Q: What is the target?

A: A Trm112 family protein from Staphylothermus marinus. The binder is a nanobody, numbered sequentially rather than by an antibody scheme.

Q: The starting sequences are these.

Target: MMRYWGIDYIKCIYCSNYPLKLIVLDYVKESIDTAGLEKPLCRNYCGYLNESIQKNKEYPCNECLSIGIREAVLYCDKCNRWYPVINGILQMLRDNKRKESVEKEFLKKWSDKLPKQIVYEGKPFNLSNI

Nanobody: DVQLVESGGGSVQAGGSLRLSCAASGRTISDLPLAWFRQAPGKEREFVVAIIQPYGSTSYADSVKGRFTISVDNAKDTVYLQMNSLKPEDTAVYYCAAFPGITRYEEFYQYWGLGTQVTVSS

The two are predicted to dock like this:
Amino acid sequence: MMRYWGIDYIKCIYCSNYPLKLIVLDYVKESIDTAGLEKPLCRNYCGYLNESIQKNKEYPCNECLSIGIREAVLYCDKCNRWYPVINGILQMLRDNKRKESVEKEFLKKWSDKLPKQIVYEGKPFNLSNI
Amino acid sequence: DVQLVESGGGSVQAGGSLRLSCAASGRTISDLPLAWFRQAPGKEREFVVAIIQPYGSTSYADSVKGRFTISVDNAKDTVYLQMNSLKPEDTAVYYCAAFPGITRYEEFYQYWGLGTQVTVSS
Repeated sequence: MMRYWGIDYIKCIYCSNYPLKLIVLDYVKESIDTAGLEKPLCRNYCGYLNESIQKNKEYPCNECLSIGIREAVLYCDKCNRWYPVINGILQMLRDNKRKESVEKEFLKKWSDKLPKQIVYEGKPFNLSNI
Repeated sequence: DVQLVESGGGSVQAGGSLRLSCAASGRTISDLPLAWFRQAPGKEREFVVAIIQPYGSTSYADSVKGRFTISVDNAKDTVYLQMNSLKPEDTAVYYCAAFPGITRYEEFYQYWGLGTQVTVSS
């Protein structure tokens, strides 16, 4: 199950851009026991608040950990590539391993919740001919 | 076509309160998450607060946490921002913005109001 915490460790596989920009499309709330966890959980970047980790600042890690991301896009604003999260699993594949028909159907399904620049101009696949 | 209209801005002394409204038309807010941004003179526009999801989760910028409260009236397609304990640094034009997905990134918001001025004097 993809979590906001994963953004701390994920870079674009083509240009190494960090952090990737997350857009959540569908999620589930889960009960999770955070007792005894040292916070902040993230080392460099809080993907939930979209900010770098600051010394001595409290972060809402209990709320963050309660959210399971089912569907989402991770977007690289340097190379205009997007990577889907499908059924809670990040699909960060090189272009020759990505299936165009599956990925265009993903974009069609979520086009109302995604920025037009991703849907119509994103790489490797988009809906510009539709 | 979605239109957003902010209201409720004005001048207030430090420590005071204001309540901003954002009325949406053309689409119900139950499927169109709304956020507040603000821009102080000479500064870049910054995120203030959003309703992350239709189920009432909220996300506040640290600078306003505990002082500002967002609320929703789905029957009126209106979002409210209650601003308490106002400080001179809260002086800005406040914008209502909309995007159907969940994000804090300003560049993804497609619909914007014209803004309402908030001025906090010391």

Where do they meet?

A: The site spans the target's strand residues Lys21 to Val24 and Tyr27, a loop around Leu49, and the stretch from Asp112 to Gln117. The nanobody's CDR3 makes most of the contacts, with help from CDR2. All structures here, and all verdicts on whether binding rises, falls or holds, are computed rather than measured.

Q: What does the first trial, G101R+R104E, do?

A: Predicted affinity falls sharply. In the baseline, Gly101 grazes target Ile23, Val24 and Lys113, while Arg104 hydrogen-bonds to the backbone of target Leu49 and rests against Leu49 and Asn50. The variant has no reliable pose, so crowding at 101 and charge reversal at 104 are only possible causes.

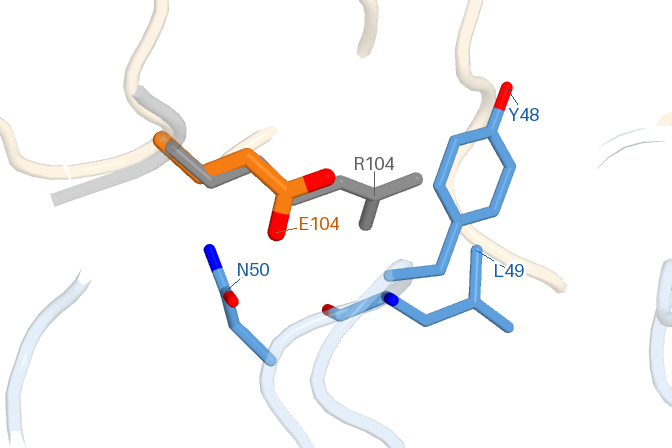
R104E overlaid on the earlier pose near target Leu49 and Asn50, with the old side chain gray, the new one orange and target residues blue. The close-ups each come from a single predicted structure, whose polar contacts are dashed; only those that persist from model to model count as bonds in the text.

Q: And R104K+Y105D?

A: It is a much poorer predicted binder, with no dependable placement. Lysine keeps Arg104's charge but offers fewer hydrogen-bond donors. Aspartate removes the Tyr105 ring, which lies against target Lys21 and Asn50 and hydrogen-bonds to Tyr45. Either loss could matter.

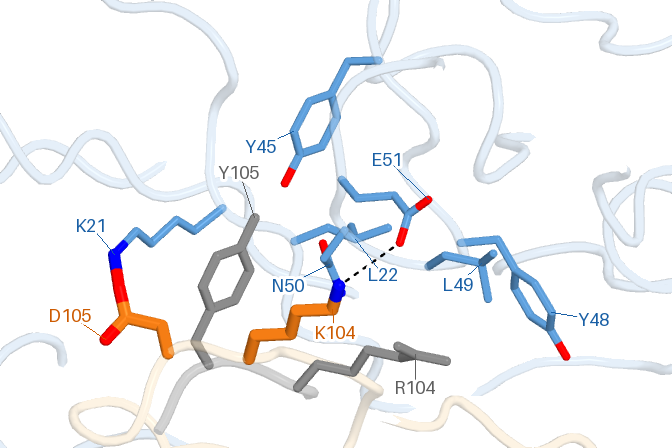
R104K+Y105D beside target Lys21, Tyr45, Leu49 and Asn50.

Q: How does F99Y+I102V fare?

A: The modelled interface deteriorates. Phe99 sits against target Ile23, Lys113, Leu114 and Pro115, while Ile102 covers Val24 and Tyr27 and pairs backbones with Val24. An added hydroxyl or a missing methyl might disturb that packing, but the new pose is uncertain.

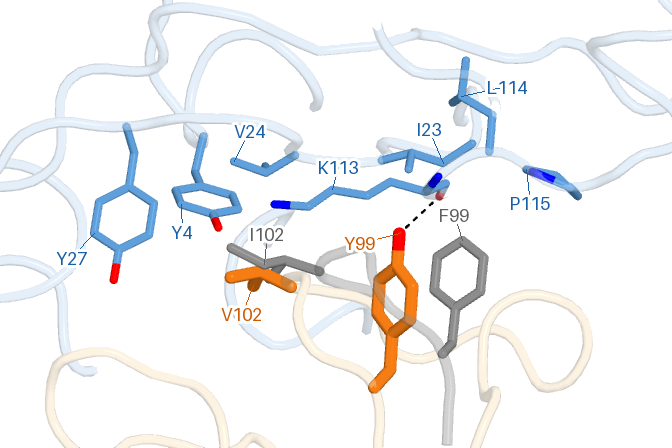
F99Y+I102V near target Ile23, Val24, Tyr27 and Pro115.

Q: What about G101E+F108L?

A: The pair is predicted to destabilize the complex greatly, leaving no trustworthy pose. Phe108 spans target Lys21, Ile23, Tyr75, Pro115 and Gln117, a surface leucine probably covers less well. Glutamate also adds bulk and charge where Gly101 had no side chain.

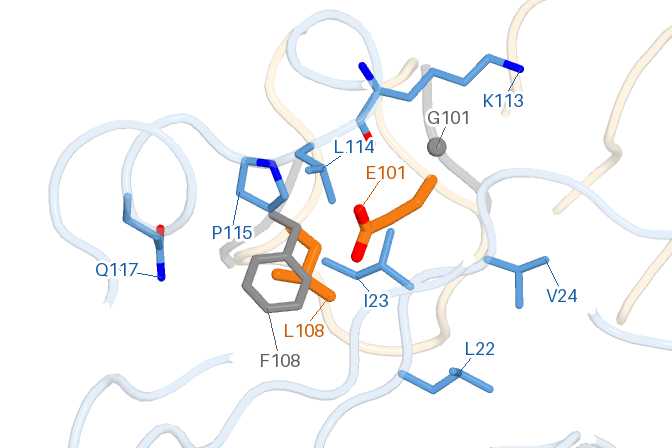
G101E+F108L overlaid on the earlier pose by target Ile23, Val24 and Pro115.

Q: What comes of F99Y+E107H?

A: By the model, it is far less likely to bind. Glu107 forms a salt bridge with target Lys21, despite lying near the like-charged Asp77, and a mostly neutral histidine would forfeit that bridge. Tyrosine again replaces Phe99, and without a credible pose the two effects stay entangled.

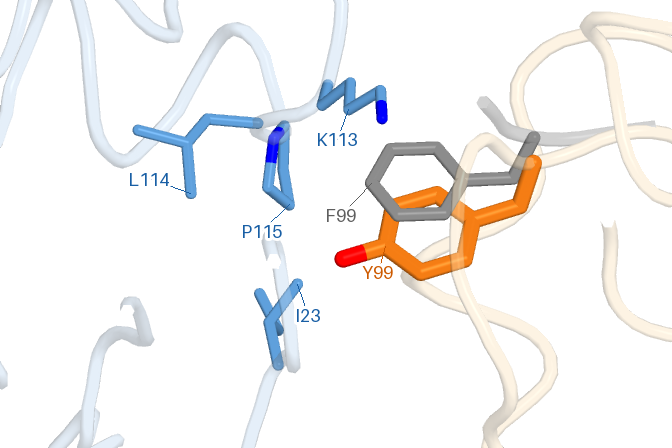
F99Y overlaid on the earlier pose near target Ile23, Lys113 and Pro115.

Q: And Y105L+Q110L?

A: Predicted affinity drops steeply, and the nanobody cannot be placed with confidence. Leucine cannot make Tyr105's hydrogen bond to target Tyr45. Gln110 only brushes target Leu114, Pro115 and Lys116, so the tyrosine seems the likelier loss.

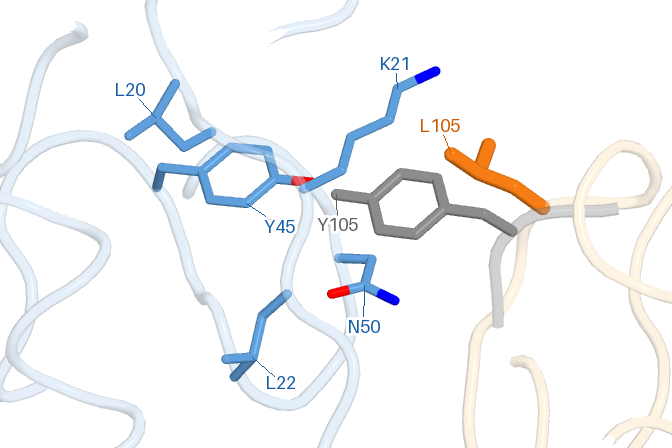
Y105L overlaid on the earlier pose beside target Lys21, Tyr45 and Asn50.

Q: What happens with S57R+G101A?

A: The modelled interface deteriorates badly. Ser57, in CDR2, lightly touches target Lys29 and Glu63, so arginine would meet both a like and an opposite charge. Even alanine might hinder a backbone shape that Gly101 allows. No firm pose emerges to test either idea.

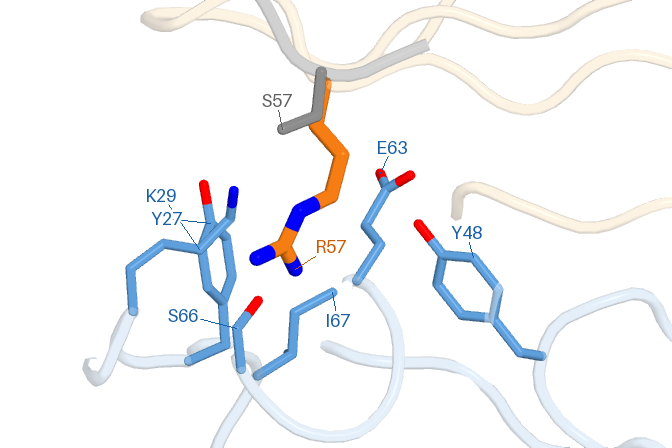
S57R overlaid on the earlier pose near target Lys29 and Glu63.

Q: How about S57T+R104T?

A: It is a much better predicted binder and becomes the baseline. Thr57 hydrogen-bonds to target Tyr48 and Glu63, while Thr104 exchanges arginine's Leu49 contacts for a hydrogen bond to Asn50. Threonine's branch may hold its hydroxyl steadier than serine's, though neither replacement is isolated.

Elsewhere, the nanobody's Ile52 gains contact with target Leu49, and its Pro54 with Lys29 and Ile67. Its Tyr55 leaves target Tyr27, and its Asp62 loses a salt bridge to target Lys57.

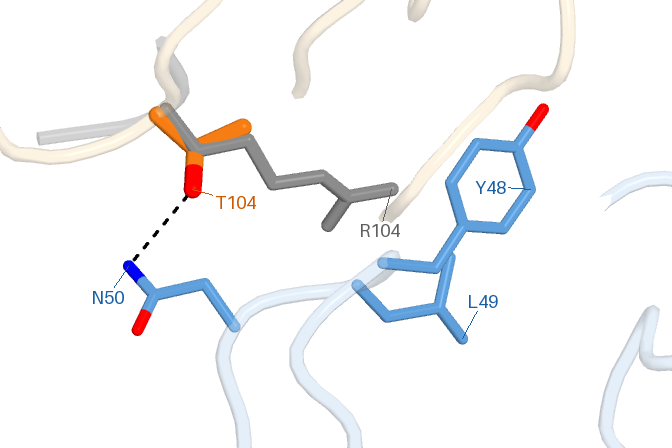
R104T beside target Tyr48, Leu49 and Asn50.

Q: What does P54E+P100R do?

A: Predicted affinity falls a long way, and no convincing pose remains. Pro54 nestles against target Tyr27, Lys29 and Ile67, and Pro100 against Lys113. Both replacements swap a rigid ring for a flexible, charged chain, which may loosen the loops.

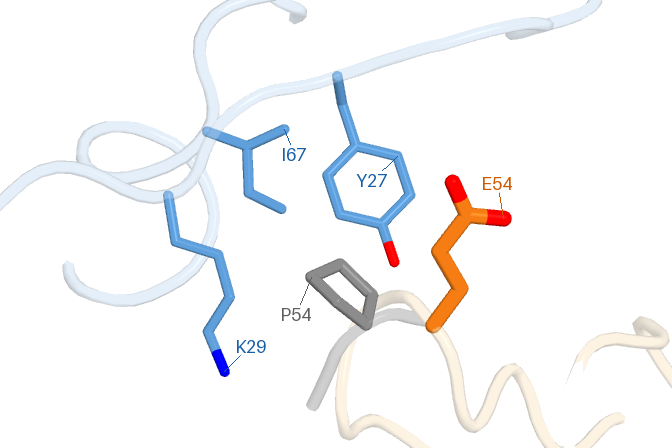
P54E overlaid on the earlier pose by target Tyr27, Lys29 and Ile67.

Q: And Y55V+F99W?

A: This variant is far less likely to bind, by the model. Tyr55 lies against target Lys29, Glu63 and Ile67 and hydrogen-bonds to Ser66, while valine is short and has no hydroxyl. Tryptophan may fit poorly where Phe99 meets target Lys113 to Pro115, but the pose is too doubtful to tell.

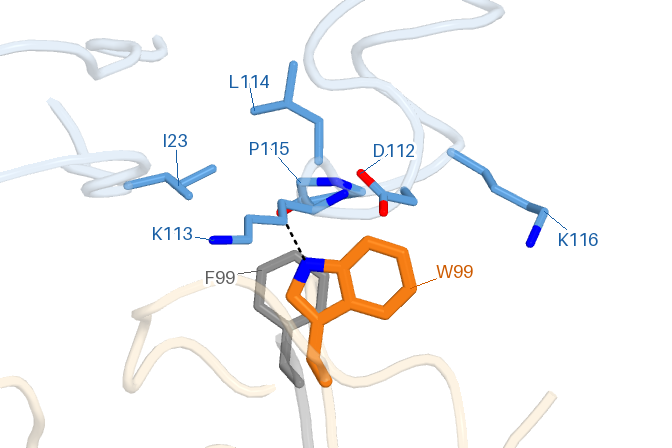
F99W near target Lys113, Leu114 and Pro115.

Q: What follows from Y55F+T104R?

A: The pair is predicted to destabilize the complex strongly. Phe55 keeps the tyrosine's packing but loses the hydrogen bond to target Ser66. Arg104 gives up threonine's bond to target Asn50, bonding to the Leu49 backbone and leaning on both residues. Thr57 also loses its bond to target Tyr48, so a weakened CDR2 network is a plausible cause.

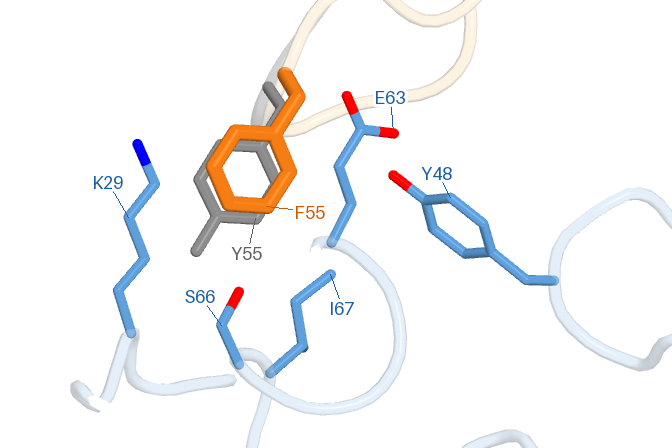
Y55F among target Lys29, Glu63, Ser66 and Ile67.

Q: How does S59F+F99L turn out?

A: It is a far poorer predicted binder, without a reliable pose. Ser59 just reaches target Leu49, and a ring there might crowd CDR2. Leucine stays hydrophobic but reshapes Phe99's contact with target Lys113 to Pro115.

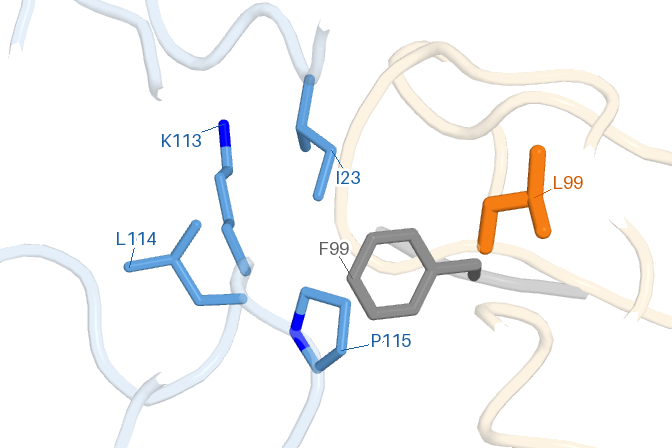
F99L beside target Ile23, Lys113 and Pro115.

Q: And Q53Y+T103Y?

A: The modelled interface deteriorates markedly. Gln53 skims target Tyr48, whereas Tyr53 makes no lasting contact. Thr103 bonds to the backbone of target Leu22, but Tyr103 bonds to that of Leu49 and rests on Asn50.

Phe99 gains target Ile23, yet Thr57 and Thr104 lose their bonds to target Tyr48 and Asn50, and Phe108 leaves target Ile118. The larger residues seem to displace useful contacts.

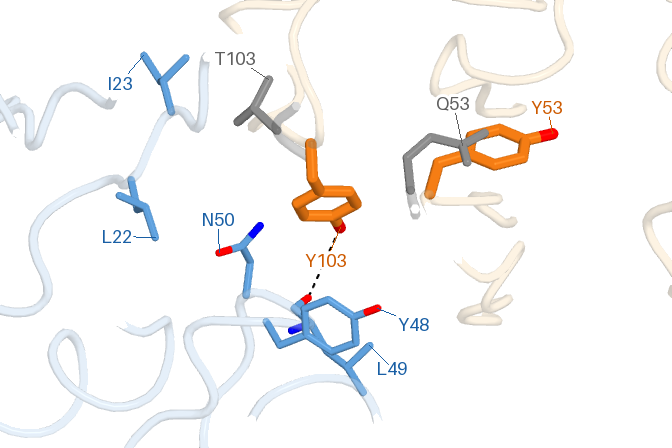
Q53Y+T103Y near target Leu22, Tyr48, Leu49 and Asn50.

Q: What about P54L+G101Q?

A: Predicted affinity falls heavily. Leucine removes Pro54's rigidity beside target Tyr27 and Ile67, and glutamine adds bulk where Gly101 approaches target Ile23, Val24 and Lys113. Either might distort its loop, but the pose is unresolved.

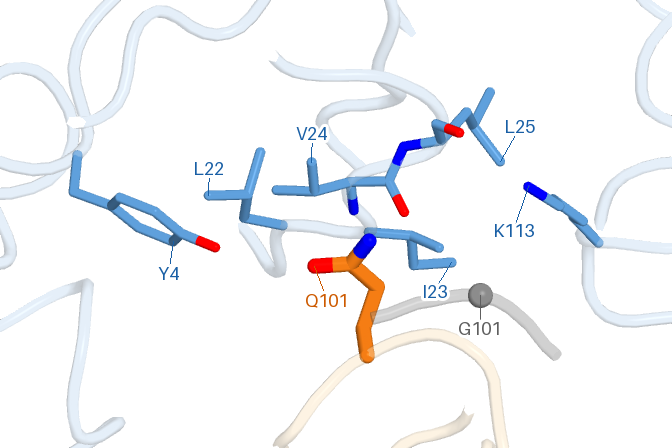
G101Q overlaid on the earlier pose by target Ile23, Val24 and Lys113.

Q: What does F99N+Y109F do?

A: The modelled interface improves greatly, and this becomes the baseline. Asn99 trades phenylalanine's packing for a hydrogen bond to the backbone of target Lys113. A small amide may suit that spot in a way tyrosine, tryptophan and leucine do not. Residue 109 has no persistent target contact before or after, but could act through loop shape.

Meanwhile Tyr55 gains a hydrogen bond to target Tyr4 and packs against Tyr4 and Tyr27. Ile52 leaves target Tyr48 and Leu49, and Pro54 leaves Lys29.

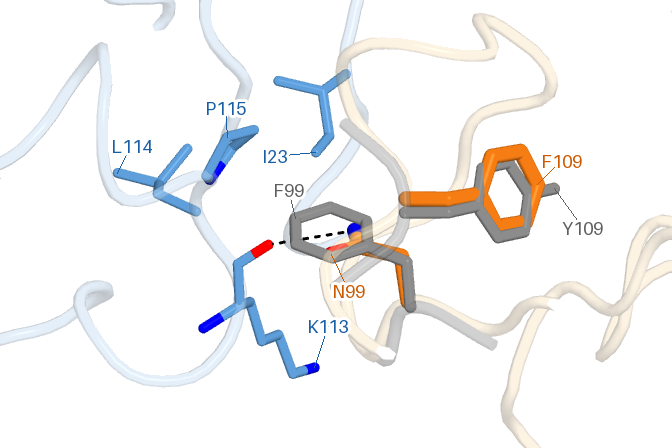
F99N+Y109F with target Ile23, Lys113, Leu114 and Pro115.

Q: And P100R+T104R?

A: Predicted affinity rises, and both replacements carry forward. Arg100 keeps proline's contact with target Lys113 and adds packing and a salt bridge with Asp112. Arg104 drops the bond to target Asn50, instead bonding to the Tyr48 backbone and lying against Tyr48 and Leu49. The backbones of Pro54 and Tyr55 gain bonds to target Tyr27 and Lys29, and Thr57 shifts its packing from target Tyr48 to Glu63.

Both arginines appear in earlier losing pairs, which suggests that their value depends on the accompanying residues.

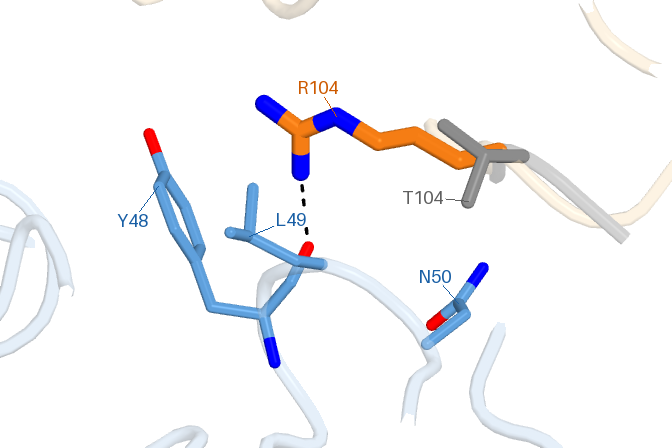
T104R beside target Tyr48, Leu49 and Asn50.

Q: Which design is best overall?

A: That last one, S57T+F99N+P100R+Y109F relative to the start, with Arg104 restored. It is a far better predicted binder than the starting nanobody, and its modelled interface is confident.

Final nanobody: DVQLVESGGGSVQAGGSLRLSCAASGRTISDLPLAWFRQAPGKEREFVVAIIQPYGTTSYADSVKGRFTISVDNAKDTVYLQMNSLKPEDTAVYYCAANRGITRYEEFFQYWGLGTQVTVSS

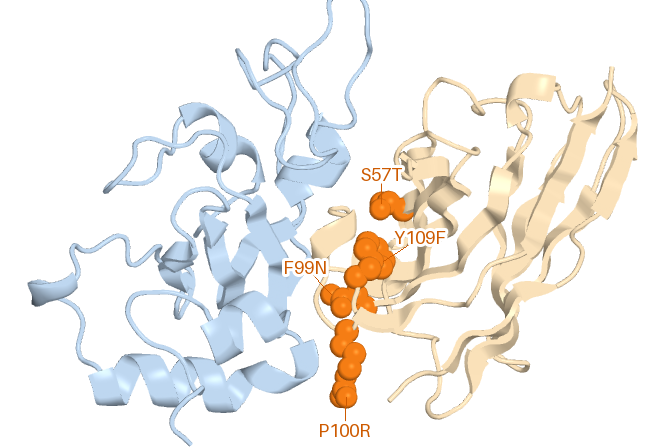
The final complex, with the target pale blue, the nanobody pale orange and side chains that differ from the start as orange spheres.

Q: What does this target want from a binder?

A: In CDR3, the predictions favor hydrophobic Ile102 paired with the target strand at Val24, and aromatic Phe108 over target Ile23, Tyr75 and Pro115. They keep Tyr105 bonded to target Tyr45, acidic Glu107 at Lys21 and basic Arg100 at Asp112. Small, polar Asn99 fits, as does Gly101, whose backbone now bonds to target Lys113. Position 104 can use arginine or threonine to hydrogen-bond to the target's Tyr48 to Asn50 loop.

In CDR2, they favor rigid Pro54 against target Tyr27, and hydroxyls on Tyr55 and Thr57 for target Tyr4 and Tyr48.

They disfavor any side chain tried at 101, large rings at 53, 59 or 103, and losing the tyrosines at 55 or 105. Because every trial changes two residues, these preferences remain inferences about each position.